The target is DNA-processing protein DprA, or possibly one domain of it.

Target sequence: MPAPQRTAALTGSRDSTSYGAAVTAEMAHGLARRGICVISGLAYGIDAHAHRGALAGSAGTGPATIAVAAGGLDRVYPSGNADLAAAIKTTGLIVSEQPIGTAPTRARFLDRNRIIAALAGVTCVVEARWRSGALNTAHHAETISRHVAAVPGSVHSANSAGCHRLLKVDSPSLRFRLK

Starting minibinder sequence: MSEEQKQLVEAALDVIESLRKSFGEEKPPRIPVLSMDDDGNALLSLRRGNEVRRAYVKKGEDIRKAMKELMR

Predicted complex (target, then binder):
């Protein structure tokens, strides 16, 4: 397991835009090229783009990316990410608090987010709707005094509303101000 | 990717690097708040105590340089 200062979490919407996908992949690639392990949750959308970007940028020792699962490691979820999960296992890690046989649930996805925050020295939300689960990860990071960053988008985009919400909170972490 | 998006990514990577390097410090660094208009121009704002420092960066200009200057 890499030390937190050698890691960054990228998290966000399961229904990413082309903007979010491109930004996430490029950020993850850049982090991995710098030897920084990319932490995410193996969900559709931003998580998947983060893992793929990190795998593409891998250049150092240790895992390029770590996926944190909400269920047992015998259960790939979502099933549409089975090929991604296999790719992560080659040069990265998949980890879980849950024993073999445990099914993921909504509550377990939310509980899992504290592990993402705990593994990461910095948590960055790339795209999030107003009530996104990715904001839960950011809140966990804040409660354990880890830095939170958010990527701004168009003020008209619903997929950036959660990021703009984080950016409006008076926090010592990185903030982007809405126009 | 547009040039504005490339600059955003580079700025985000610089921010993440700064935050990673400050890991374990009692007081985290103050990082500028960035907002962008529809034309690609950026406004950077940094609060230091009661003062707010601002930099306006026109489309195509170097956001990373402006961020570093504000943080000085």
């Amino acid at each position: 397991m890499p030390a937190p200062q050698r890691t960054a979490a990228l998290t966000g919407s399961r229904d990413s835009t082309s903007y979010g996908a491109a930004v996430t992949a490029e950020m993850a690639h850049g982090l991995a090229r710098r030897g920084i392990c990319v932490i995410s949750g193996l969900a559709y959308g931003i998580d998947a783009h983060a893992h793929r970007g990190a795998l593409a940028g891998s250049a150092g020792t240790g895992p390029a990316t770590i996926a944190v699962a909400a269920g047992g490691l015998d259960r790939v979820y979502p099933s549409g990410n089975a090929d991604l999960a296999a790719a992560i296992k080659t040069t990265g890690l998949i980890v879980s608090e849950q024993p073999i046989g445990t099914a993921p649930t909504r509550a377990r996805f939310l509980d899992r987010n504290r592990i993402i925050a705990a593994l990461a020295g910095v948590t960055c939300v790339v795209e999030a709707r107003w009530r996104s689960g990715a904001l839960n990860t950011a809140h966990h990071a804040e409660t354990i005094s880890r830095h939170v960053a958010a990527v701004p988008g168009s003020v008209h985009s619903a997929n950036s509303a959660g990021c703009h919400r984080l950016l409006k909170v008076d926090s010592p972490s990185l903030r982007f101000r809405l126009k | 990717m547009s040039e504005e998006q490339k600059q955003l990514v580079e700025a985000a990577l610089d921010v993440i690097e700064s935050l990673r390097k400050s890991f374990g410090e009692e007081k985290p660094p103050r990082i500028p708040v960035l907002s962008m208009d529809d034309d690609g121009n950026a406004l950077l704002s940094l609060r230091r105590g009661n003062e707010v420092r601002r930099a306006y960066v026109k489309k195509g200009e170097d956001i990373r340089k402006a961020m570093k200057e504000l943080m000085r």

All structures and outcomes described here are computed, by predicting each complex and assessing its interface, and none is measured.

## Round 1: V9R and R30Q

Against the target, the V9R and R30Q variant is predicted to perform worse than the starting design, which remains the parent sequence. V9, in the binder's first helix, rests against target V23, E26 and M27, while the binder's loop residue R30 meets target P172. The variant cannot be placed reliably, so its contacts are unknown. Arginine may fit poorly in valine's place, but either mutation could be responsible.

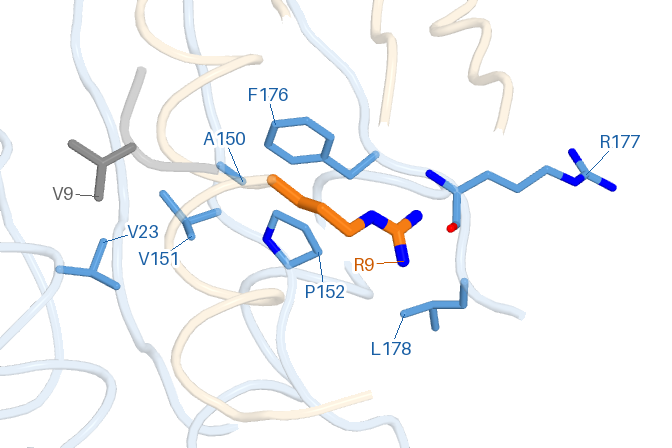
V9R overlaid on the earlier pose, with the old side chain gray, the new one orange and target residues including V23, V151 and F176 blue. Only one of the repeated predictions is pictured each time, with dashes for its possible hydrogen bonds; the text goes by what most predictions agree on, which may be fewer bonds.

## Round 2: L34I

Set against the parent sequence, the L34I variant shows inferior predicted binding and is dropped. L34, in the binder's first strand, pairs its backbone with target R175 and R177 and lays its side chain against F176. Isoleucine branches closer to the backbone and might disturb this arrangement, though there is no dependable structure to check.

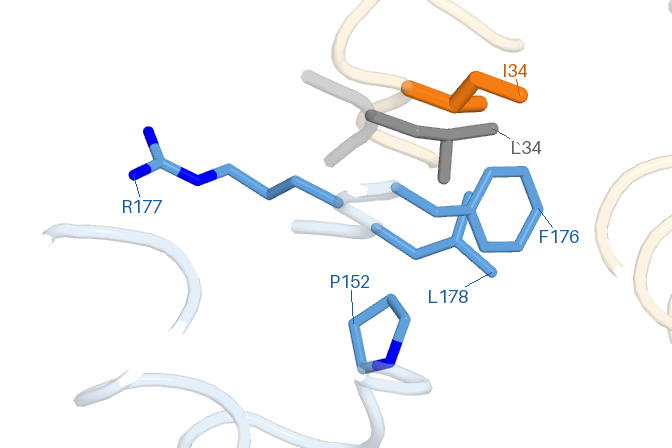
L34I beside target P152, F176, R177 and L178.

## Round 3: P28H

With P28H, the binder is expected to hold the target less avidly, so proline stays. This binder loop residue touches target H147 and P172. Histidine is larger, more polar and less restrictive of the backbone, any of which could unsettle the loop. The variant's placement is too uncertain to tell these explanations apart.

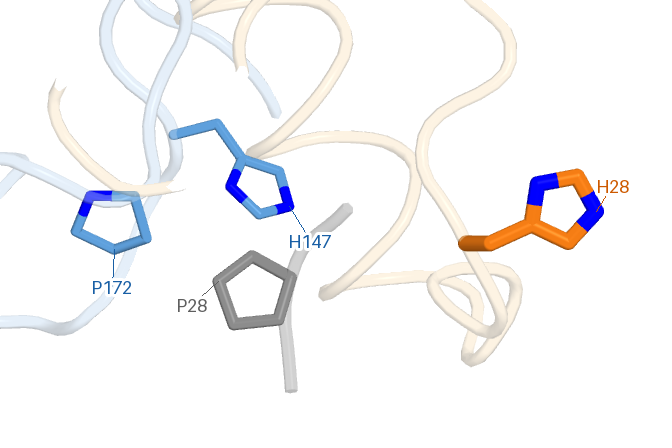
P28H overlaid on the earlier pose, near target H147 and P172.

## Round 4: L13I and F23I

Predicted affinity after L13I and F23I stands above that of the parent sequence, and both are carried forward. In the binder's helix, I13 meets the same target residues as leucine: M27, G30, L31 and R34. In the following loop, I23 retains phenylalanine's contacts with target P4, Q5 and G121 but loses R146. Both positions stay hydrophobic and may simply fit better, although the contacts neither explain the gain nor assign it to one mutation.

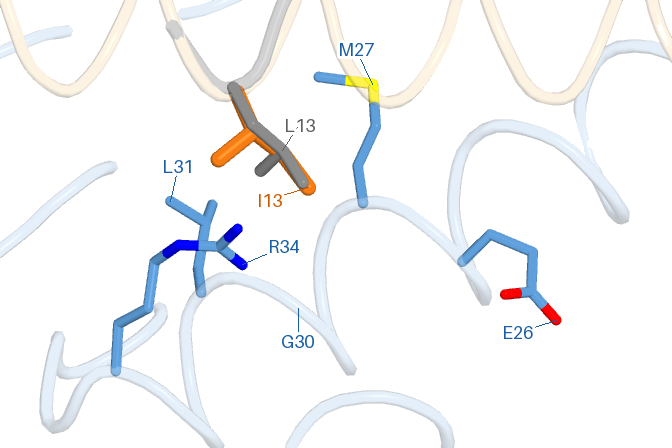
L13I among target M27, G30, L31 and R34.

## Round 5: I13L and I23Y

Compared with the parent sequence, I13L with I23Y produces much looser predicted binding, and both isoleucines stay. The variant has no trustworthy pose to show what becomes of the contacts around target M27 and P4. Since I13L restores the starting leucine, only the tyrosine separates this variant from the starting design, which does have a defined pose. Its added hydroxyl may be hard to accommodate beside target P4, Q5 and G121.

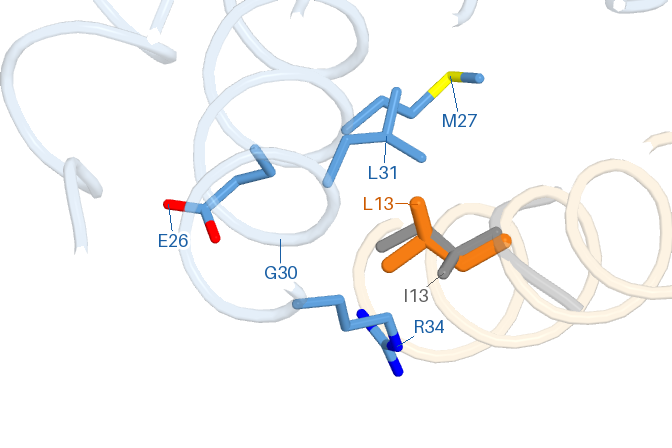
I13L among target M27, G30, L31 and R34.

## Round 6: L19G

The L19G variant performs far worse than the parent sequence in the predictions and is discarded. L19, at the end of the binder's helix, lies against target V122 and H147, and its backbone hydrogen bonds to H147. Glycine removes the hydrophobic side chain and also tends to destabilize helices. Either effect could explain why no clear binding arrangement emerges.

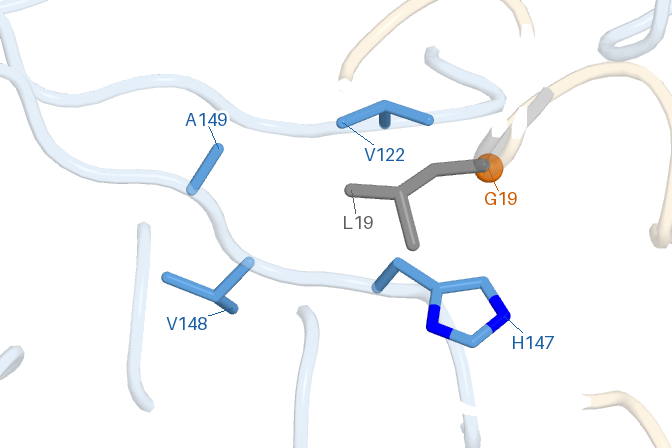
L19G next to target V122, H147, V148 and A149.

## Round 7: L19Q and L34Q

When the L19Q and L34Q variant is set against the parent sequence, its computed binding is far inferior, and neither mutation is kept. In the parent sequence, L19 covers target V122 and H147, whereas L34 now only grazes target P152. The variant's position on the target is unresolved. A polar amide at binder position 19 is the likelier culprit, given the glycine result, but L34Q may contribute.

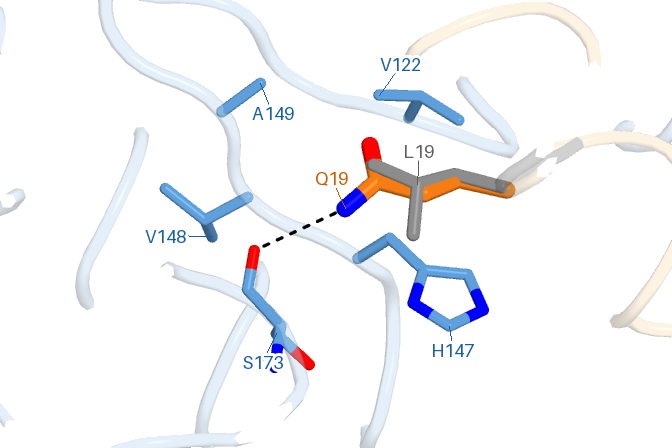
L19Q near target V122, H147, V148 and S173.

## Round 8: P32A

With P32A, the binder is predicted to bind far more avidly, and this variant becomes the parent sequence. P32, in the binder's first strand, has no consistent contact with the target. A32 forms backbone hydrogen bonds with V148 and A150 in a target strand. Proline lacks an amide hydrogen and distorts strands, so replacing it probably allows the binder and target strands to pair.

The pose shifts as well. Binder P29 now meets target E142 and S145, and the backbone of binder R30 gains a hydrogen bond to target H147, while that of binder L19 loses its own.

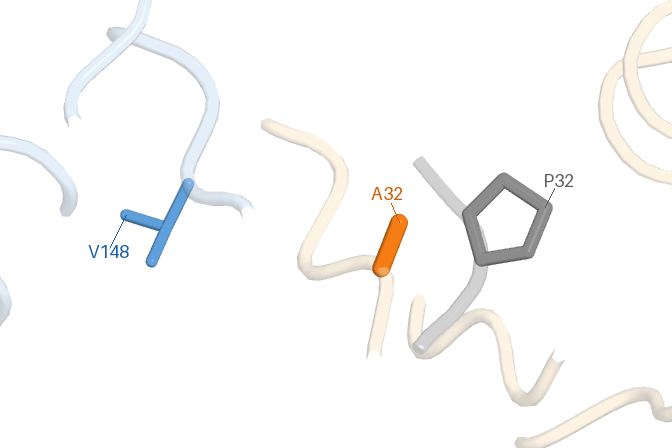
P32A beside target V148, with the old binder overlaid on the new pose.

## Round 9: V33A

Modelled affinity after V33A stands level with that of the parent sequence, which keeps its valine. V33, in the newly paired binder strand, touches target A150 and L167, and alanine reaches only L167. The extra bulk seems to matter little, as one might expect if this stretch is held mainly through its backbone.

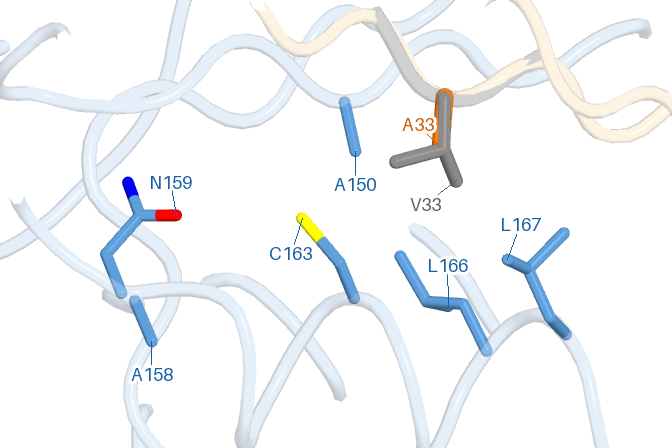
V33A near target A150, C163, L166 and L167.

## Round 10: E17D

E17D in the binder gives predicted binding equivalent to that of the parent sequence and is not adopted. Helix residue E17 only brushes target R34 and I36. The shorter aspartate keeps the charge but makes no lasting contact, and binder R20 loses its packing against target Q5. These interactions appear to be peripheral.

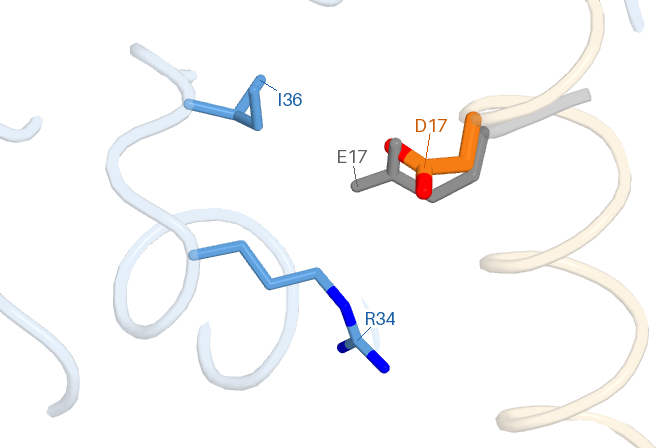
E17D beside target R34 and I36.

## Round 11: V9R and M36D

The V9R and M36D variant is predicted to perform on par with the parent sequence, which is retained. Binder R9 gives up target V23, stays against E26 and M27, and forms a salt bridge with E26. In the binder's first strand, M36 skims target V155, whereas D36 pairs its backbone with target G153 and V155.

Binder L43 also reaches V155, but binder I13, I16 and R30 lose packing with target G30, V122 and H147, respectively. Gains and losses may cancel. Arginine is thus tolerated at position 9 here, with a different parent sequence and partner mutation from those of round 1.

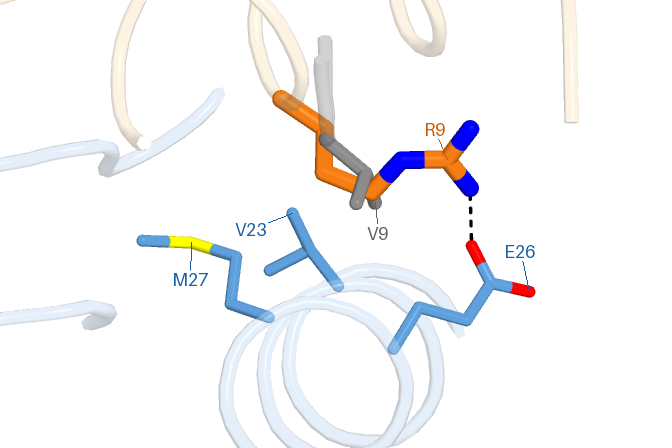
V9R beside target V23, E26 and M27.

## Round 12: D38F

Set against the parent sequence, the D38F variant is indistinguishable in predicted binding and is left behind. Binder loop residue D38 scarcely reaches target H156, while phenylalanine lies against both V155 and H156. Elsewhere, binder L34 gains target V151, but binder I16 and V33 lose target V122 and A150, respectively. Packing added by the ring may be offset by these losses.

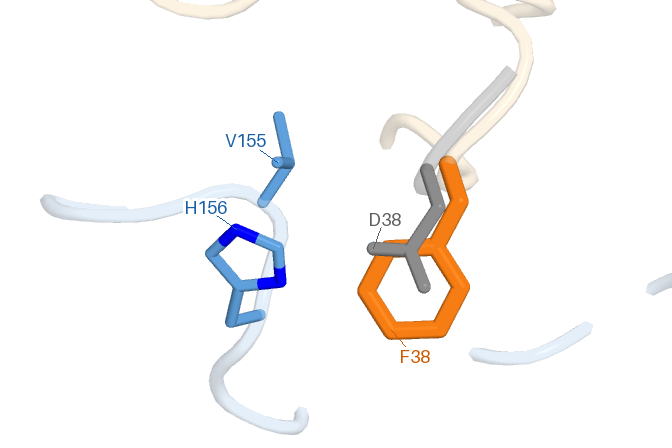
D38F beside target V155 and H156.

## Round 13: L34I and S35E

With L34I and S35E, the binder is expected to bind much as before, so the parent sequence stays. Binder I34 preserves leucine's backbone bond to target A150, and this strand pairing, different from that of round 2, may be why isoleucine is now tolerated. Binder S35 has no regular partner, while E35 meets target P152, V155 and H164 and hydrogen bonds to H164. The cost of stripping water from glutamate could offset this, as could lost packing between binder R20 and target Q5, and between binder V33 and target A150.

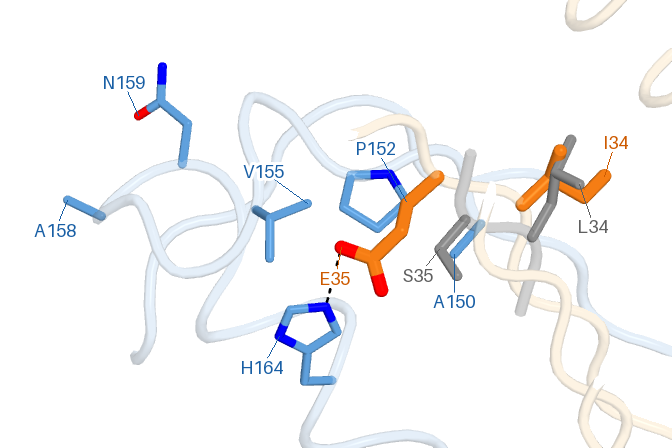
S35E and L34I near target A150, P152, V155 and H164.

## Round 14: A32E and R47S

Computed affinity after A32E and R47S falls far below that of the parent sequence, and both are rejected. Binder E32 loses alanine's backbone bonds to target V148 and A150 and makes only glancing contact with target R177. R47, in the binder's second strand, forms a salt bridge with target E142 and leans on L167, and serine does neither.

The pose shifts, undoing the gains made by binder P29 and R30 in round 8. Glutamate has an amide hydrogen, so that alone does not secure the pairing. Its size or charge, the missing arginine, or a combination may be at fault.

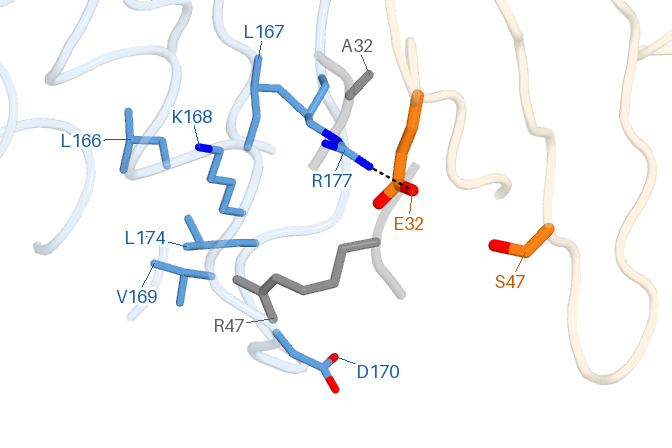
A32E and R47S with target residues including L167, V169, D170 and R177.

## Round 15: I23H

Compared with the parent sequence, I23H produces equivalent modelled binding, and isoleucine is kept. Binder I23 sits against target Q5 and G121, whereas histidine contacts target R146 and hydrogen bonds to it. Binder R20 loses its packing with target Q5. This loop position can apparently trade some packing for a polar interaction.

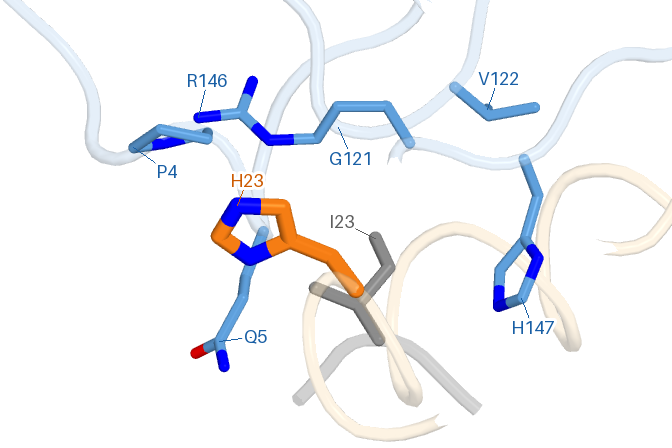
I23H near target P4, Q5, G121 and R146.

## Round 16: L19F and R30I

Against the target, the L19F and R30I variant is predicted to perform better than the parent sequence, and both mutations are kept. Binder F19 retains leucine's contacts with target V122 and H147 and extends to V148. Binder I30, like arginine, rests on target H147 and uses its backbone to hydrogen bond with H147 and V148.

Nearby, the backbone of binder S22 gains a hydrogen bond to target H147, and binder I23 and R47 reach target R146 and V169, respectively. The aromatic ring may fill the site more fully, and isoleucine may favor an extended backbone, but their contributions cannot be separated.

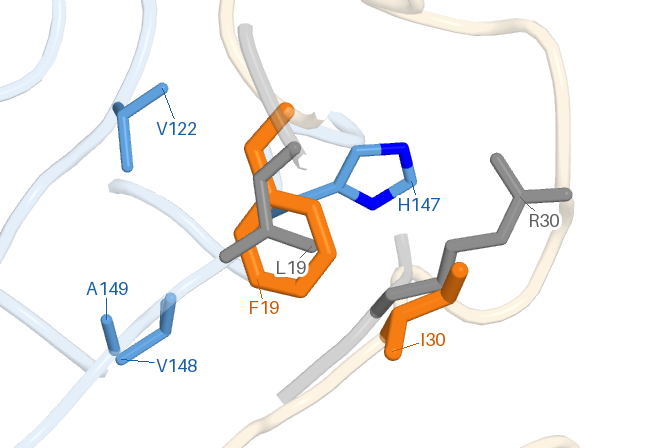
L19F and R30I beside target V122, H147, V148 and A149.

## The final design

The best design overall is the round 16 variant, carrying L13I, L19F, F23I, R30I and P32A. Its predicted binding is far better than that of the starting design, and its interface is modelled with confidence.

Final sequence: MSEEQKQLVEAAIDVIESFRKSIGEEKPPIIAVLSMDDDGNALLSLRRGNEVRRAYVKKGEDIRKAMKELMR

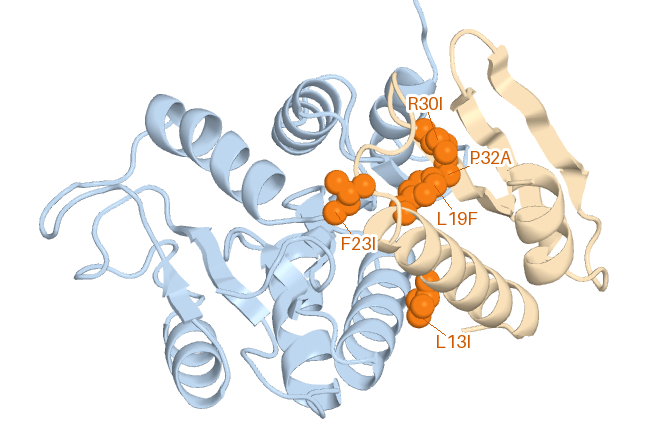
The final complex, with the target pale blue, the binder pale orange and side chains that differ from the start as orange spheres.

## What DprA wants from a binder

The predictions favor a helix with a hydrophobic face, with binder V9, A12, I13 and I16 covering the target surface around M27, L31 and V122. Binder position 19 appears to need a large nonpolar side chain against target V122 and H147, and the best design has phenylalanine there. At binder position 23, isoleucine and histidine serve about equally well.

They also favor a binder strand whose backbone pairs with target V148 and A150 through positions 30, 32 and 34. Alanine in place of proline at 32 is the clearest single gain. Beside it, binder R47 is worth preserving for its salt bridge to target E142, although its effect is never isolated.

The predictions argue against glycine at binder position 19, tyrosine at 23, proline at 32 and, at least in the starting pose, histidine at 28. They also disfavor L19Q with L34Q, and A32E with R47S. Variants with extra contacts at binder positions 35, 36 and 38 bring no net predicted benefit, so the strand pairing and the hydrophobic packing beside it come first.